A lysine on a strand, two places along from a glutamate, stands out in this site on a WGR domain-containing protein from Bacteroidota. The binder is a nanobody. Plausible as they may look, all structures and binding effects here are predictions, not measurements.

Target: MDRYRINFVCNKLPDQKTGLSGFKVGENYEGRAFNGLFEINAKWGSGNESKLISKSLFDEYFELVQENQYVKNSA

Starting nanobody: QVQLQESGGGLVQAGGSLRLSCTYSGQTDGLFAMGWFRQAPGKERETVATINLGSGTAQYADAVKGRFTISRDNAKDTVYLEMNSLKPEDTAVYYCASLSAFSPDVIDINWGQGTQVTVSS

Numbering is sequential along each chain, not by an antibody scheme. Changed residues belong to the binder, and their partners to the target. Each mutant is compared with the parent, the best design so far.

## Mutant 1

Problem: The starting design has no reliable pose, so its contacts are unknown. What do D108->T and I109->K, both in CDR3, do?

Solution: Predicted binding is weaker. With still no dependable pose, contacts cannot explain why.

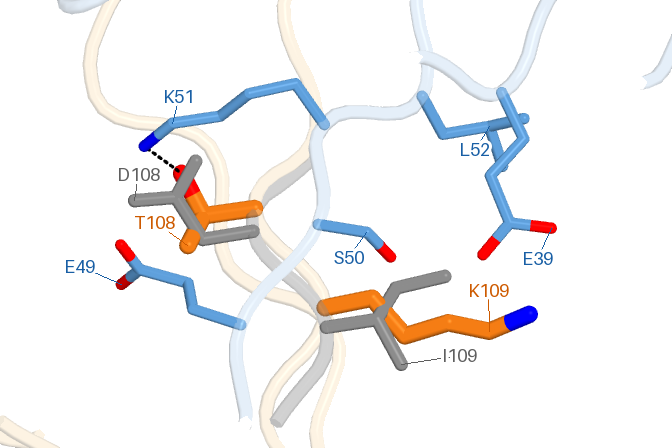
I109->K and D108->T near target E39 and E49 to L52, with old side chains gray, new ones orange and the target blue. Dashes in these pictures mark polar contacts in a single prediction; some don't hold up in repeat predictions, and the text doesn't count them.

## Mutant 2

Problem: What if D108->T comes with G30->N, in CDR1, instead?

Solution: Predicted binding is much stronger, and this becomes the parent. T108 rests against E49 and K51 and hydrogen-bonds to K51, while N30 makes no lasting contact. Removing an acid beside E49 may help, but neither change is tested alone.

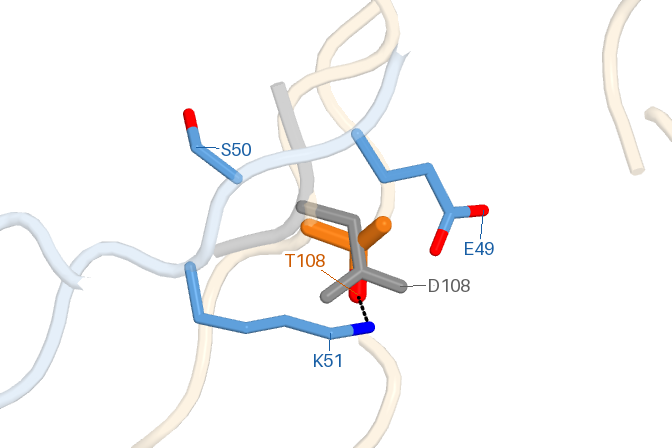
D108->T with target E49, S50 and K51.

## Mutant 3

Problem: D105 grazes L52, I53, S54 and L57, and T108 bonds to K51. How do D105->N and T108->V fare?

Solution: Much weaker binding is predicted, with no reliable pose. Valine lacks threonine's hydroxyl for bonding to K51, though the lost charge at 105 could also matter.

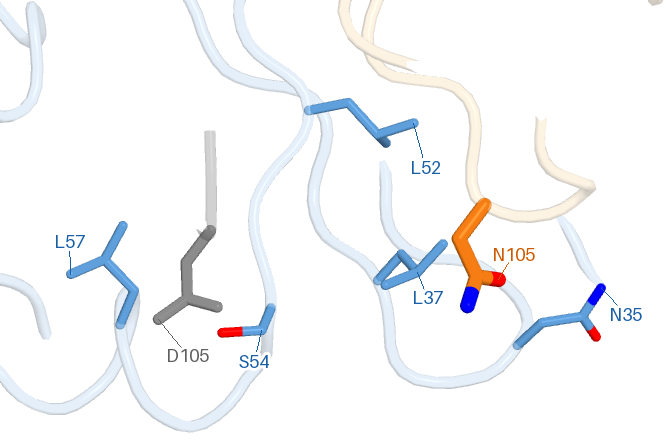
D105->N laid onto the parent's pose, near target L52, S54 and L57.

## Mutant 4

Problem: I109 forms a backbone-to-backbone hydrogen bond with S50. What does I109->K do alone?

Solution: Predicted binding is far weaker, and the pose becomes uncertain. Lysine can make the same backbone bond, so the contacts leave this unexplained.

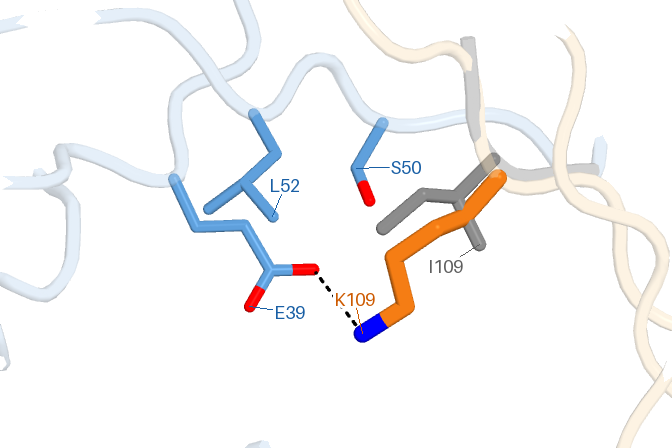
I109->K with target E39, S50 and L52.

## Mutant 5

Problem: D105 lies lightly against the target and I109 pairs with S50. What about D105->S and I109->W?

Solution: The pair makes predicted binding far weaker, leaving no trustworthy pose. Tryptophan may be too bulky, or the aspartate may be missed.

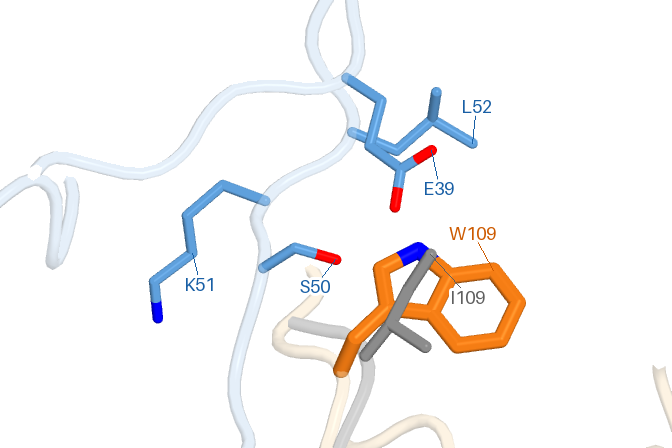
I109->W laid onto the parent's pose, near target E39, S50, K51 and L52.

## Mutant 6

Problem: F102 lies against T18 and G19, and I107's backbone bonds with L52. What follows from F102->Q and I107->G?

Solution: Predicted binding is weaker. G107 keeps the backbone bond, but Q102 has no stable contact and binder V106 leaves T18 and K51. Despite new contacts elsewhere, flexible glycine may loosen the loop.

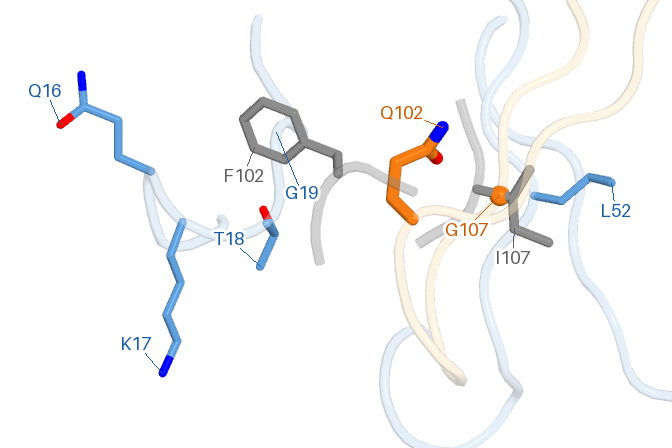
I107->G and F102->Q with target Q16 to G19 and L52.

## Mutant 7

Problem: V106 nestles against T18, K51 and I53, while I109 pairs with S50. How do the larger side chains of V106->I and I109->F fare?

Solution: Weaker binding is predicted. I106 additionally reaches L57, F109 adds packing on L52, and binder D105 bonds to S54. These gains do not explain the result, so extra contact is no guarantee.

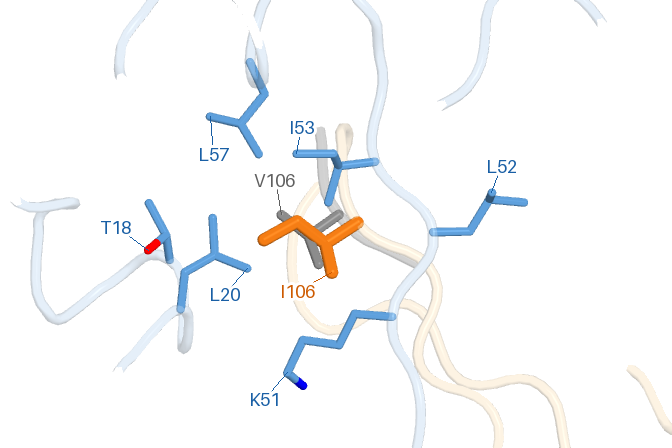
V106->I with target T18, L20, K51, L52, I53 and L57.

## Mutant 8

Problem: F102 covers T18 and G19, and N110 brushes N48 and E49. What do F102->N and N110->S do?

Solution: Predicted binding is about the same, so the parent stays. N102 only grazes K51, while S110 hydrogen-bonds to E49. Either the ring matters little or the new bond offsets its loss.

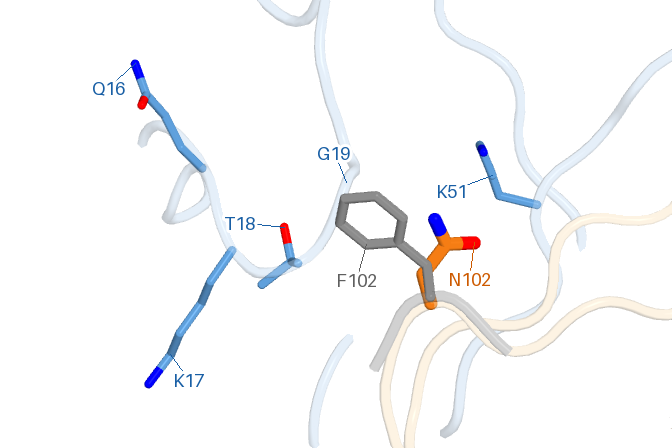
F102->N with target Q16 to G19 and K51.

## Mutant 9

Problem: L99, in CDR3, has no lasting target contact. Does L99->F matter?

Solution: Predicted binding hardly moves, and the parent stays. F99 also remains clear of the target, which probably explains the tolerance.

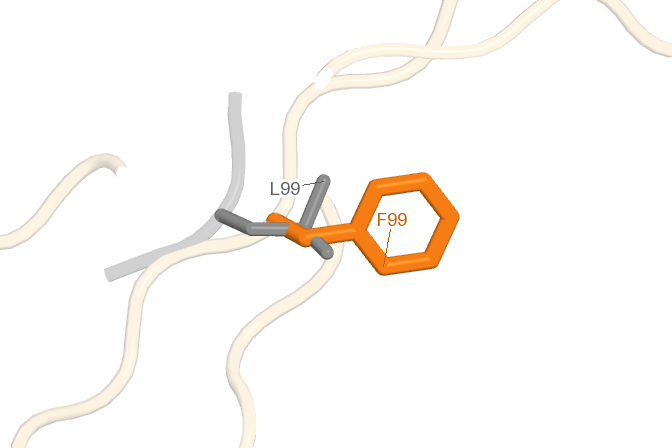
L99->F, with no target residue close enough to draw.

## Mutant 10

Problem: V106 sits among T18, K51 and I53, and N110 skims N48 and E49. What happens with V106->Y and N110->H?

Solution: Predicted binding is much weaker, with no dependable pose. Tyrosine may overfill valine's space, although histidine could share the blame.

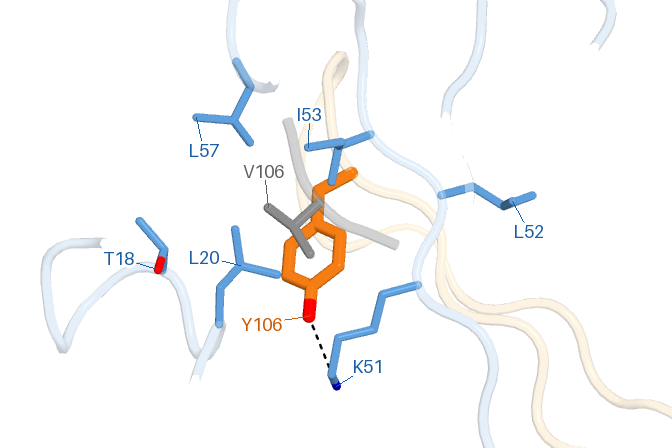
V106->Y with target T18, L20, K51, L52, I53 and L57.

## Mutant 11

Problem: S103 brushes K17 and T18, while T108 touches E49 and bonds to K51. What comes of S103->T and T108->Q?

Solution: Stronger binding is predicted, and both changes carry forward. T103 just grazes K17, while Q108 hydrogen-bonds to both E49 and K51. An amide can donate to an acid and accept from a lysine, which may explain the gain, though the changes are not separated.

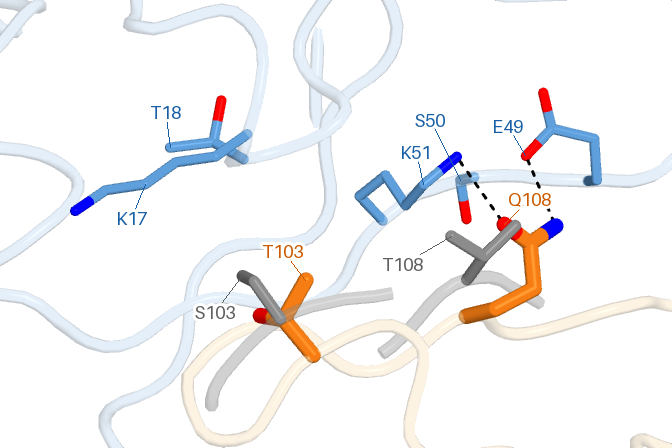
T108->Q and S103->T with target K17, T18, E49, S50 and K51.

## Mutant 12

Problem: I107 now packs against L52 as well as bonding to its backbone. What does I107->T do?

Solution: Predicted binding is weaker. T107 keeps both contacts, but its smaller, polar side chain probably suits leucine less well. Binder E44 also loses its packing against target R32.

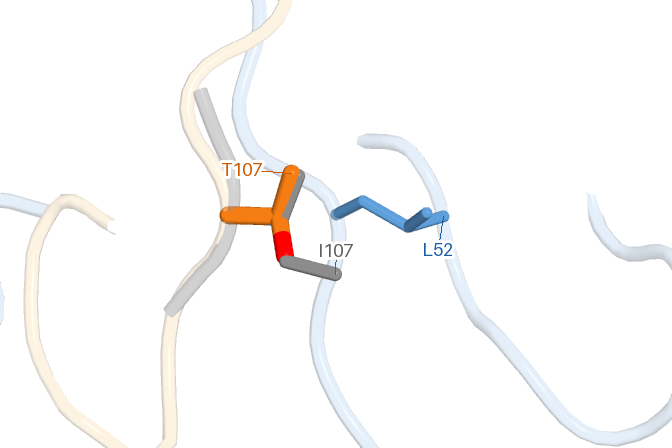
I107->T with target L52.

## Mutant 13

Problem: In this parent, I109 touches E39 and pairs with S50. What does I109->K do here?

Solution: Predicted binding is stronger, giving a new parent. K109 keeps the backbone bond, packs against L52 and forms a salt bridge with E39, as does binder R45. The same change hurt in mutant 4, so T103, Q108 or both may position the loop to use the charge.

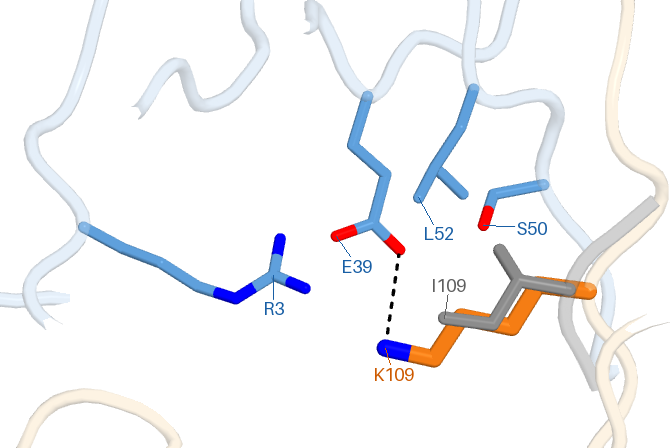
I109->K with target R3, E39, S50 and L52.

## Mutant 14

Problem: T103 grazes K17, and K109 engages E39, S50 and L52. How do T103->N and K109->I fare?

Solution: Far weaker binding is predicted, without a reliable pose. Isoleucine cannot form the salt bridge, yet mutant 11 held a pose with it. Only N103 distinguishes the two, which implicates the asparagine, perhaps through loop shape.

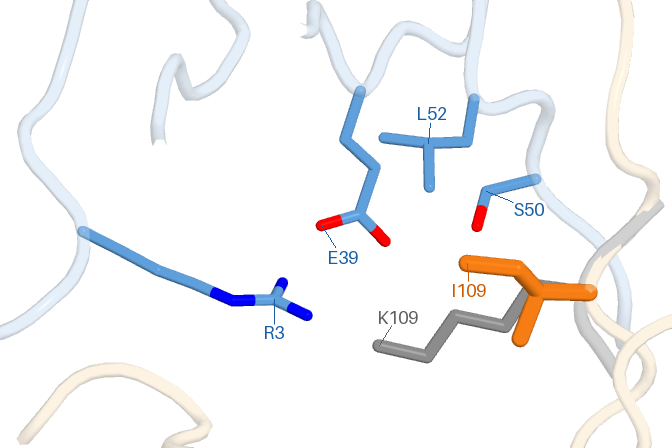
K109->I with target R3, E39, S50 and L52.

## Mutant 15

Problem: F102 rests against T18, G19 and K51. What does F102->L do?

Solution: Predicted binding is essentially unchanged, and the parent is kept. L102 touches only K51, while binder D105 gains a hydrogen bond to S54. The aromatic ring appears dispensable.

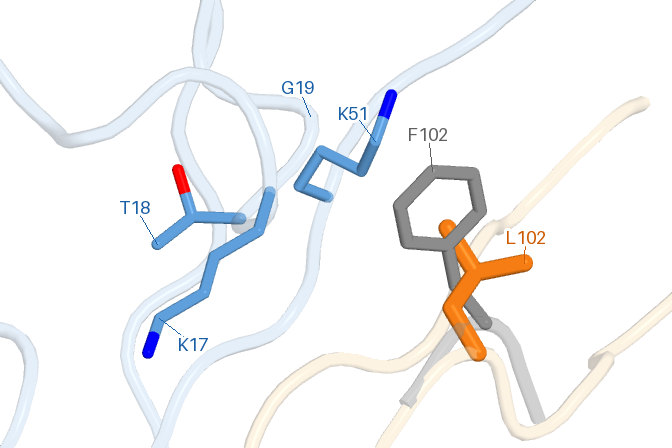
F102->L with target K17, T18, G19 and K51.

## Mutant 16

Problem: I107 meets L52 through both backbone and side chain. What about I107->F?

Solution: Predicted binding becomes much weaker, and the pose is in doubt. Being hydrophobic seems insufficient here, as the ring may not fit where branched isoleucine does.

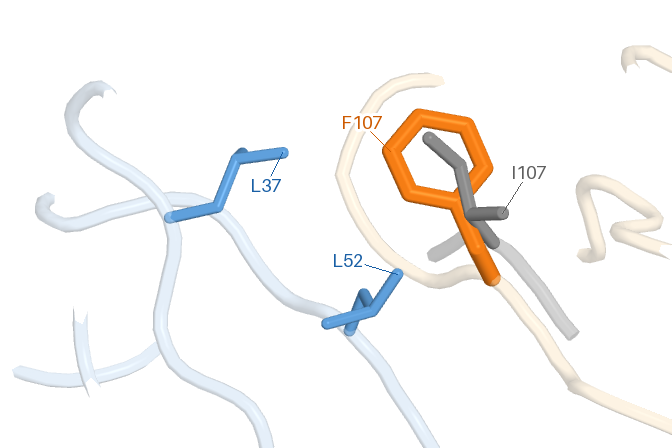
I107->F with target L37 and L52.

## Mutant 17

Problem: F102 touches T18, G19 and K51, and Q108 bonds to E49 and K51. What follows from F102->D and Q108->Y?

Solution: Binding is predicted to be far weaker, with no credible pose. Tyrosine probably cannot reproduce the amide's bonds, and a charge at 102 may add to the cost.

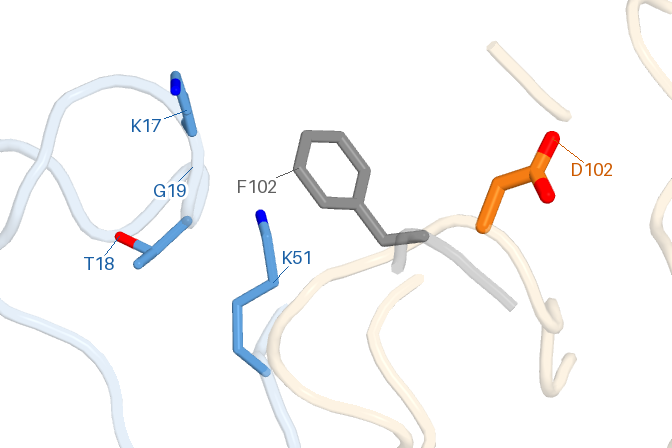
F102->D laid onto the parent's pose, near target K17, T18, G19 and K51.

## Mutant 18

Problem: T103 makes only glancing contact with K17. What does T103->I do?

Solution: Predicted binding is much weaker, and no reliable pose remains. So light a contact cannot explain this. A small hydroxyl side chain, whether serine or threonine, may support the loop's shape.

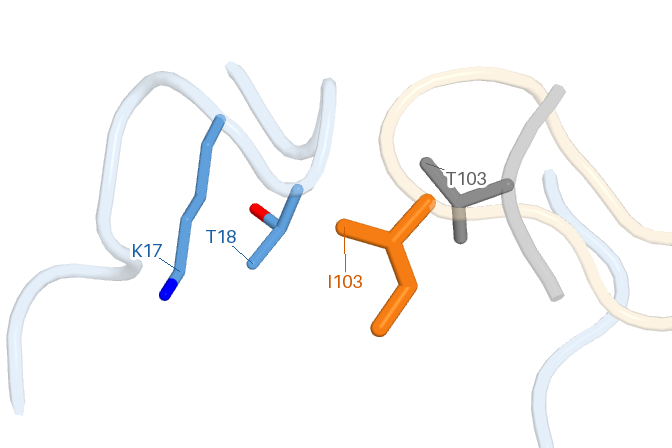
T103->I with target K17 and T18.

## Mutant 19

Problem: V106 packs against K51 and I53, and I107 pairs with L52. What do V106->P and I107->L do?

Solution: Much weaker binding is predicted, with an uncertain pose. Proline may distort the backbone beside the L52 bond, and leucine's different branching could contribute.

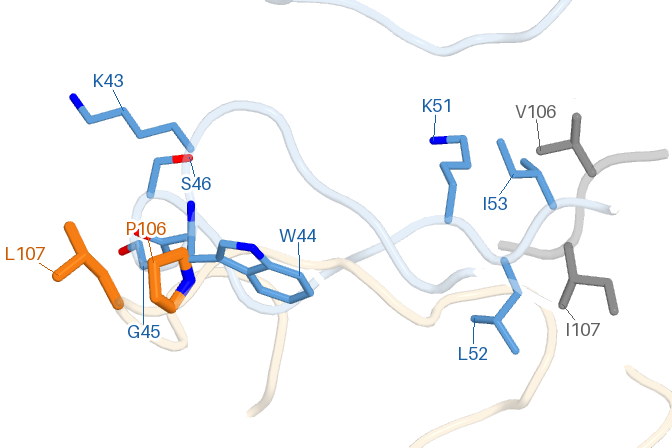
V106->P and I107->L laid onto the parent's pose, near target K43 to S46 and K51 to I53.

## What this target wants

Mutant 13 is the best design overall, carrying G30->N, S103->T, T108->Q and I109->K. Its modelled interface is confident, and its predicted binding is far stronger than the start's.

Final nanobody: QVQLQESGGGLVQAGGSLRLSCTYSGQTDNLFAMGWFRQAPGKERETVATINLGSGTAQYADAVKGRFTISRDNAKDTVYLEMNSLKPEDTAVYYCASLSAFTPDVIQKNWGQGTQVTVSS

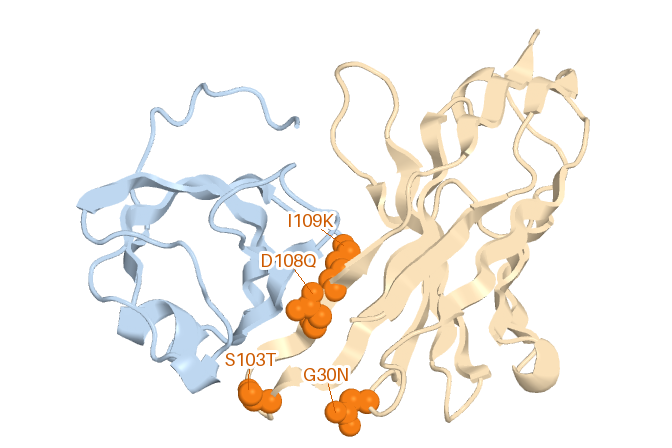
The final complex, target pale blue and binder pale orange, with side chains that differ from the start as orange spheres.

The predictions favor a CDR3 running along the target's strand, with backbone bonds from binder 107 to L52 and from 109 to S50. They favor valine at 106 against K51 and I53, isoleucine at 107 against L52, and glutamine at 108 bridging E49 and K51. Lysine at 109 suits E39, but helps only with T103 and Q108 present. In the binder's framework, E44 and R45 form salt bridges with target R32 and E39, and W111 bonds to N48.

Binder positions 99 and 102 allow some freedom, while 103 does best small and hydroxyl-bearing. The predictions discourage asparagine or isoleucine at 103 and threonine or phenylalanine at 107. Less certainly, since those changes came in pairs, they also disfavor replacing D105, proline at 106, and aromatic rings at 106, 108 or 109.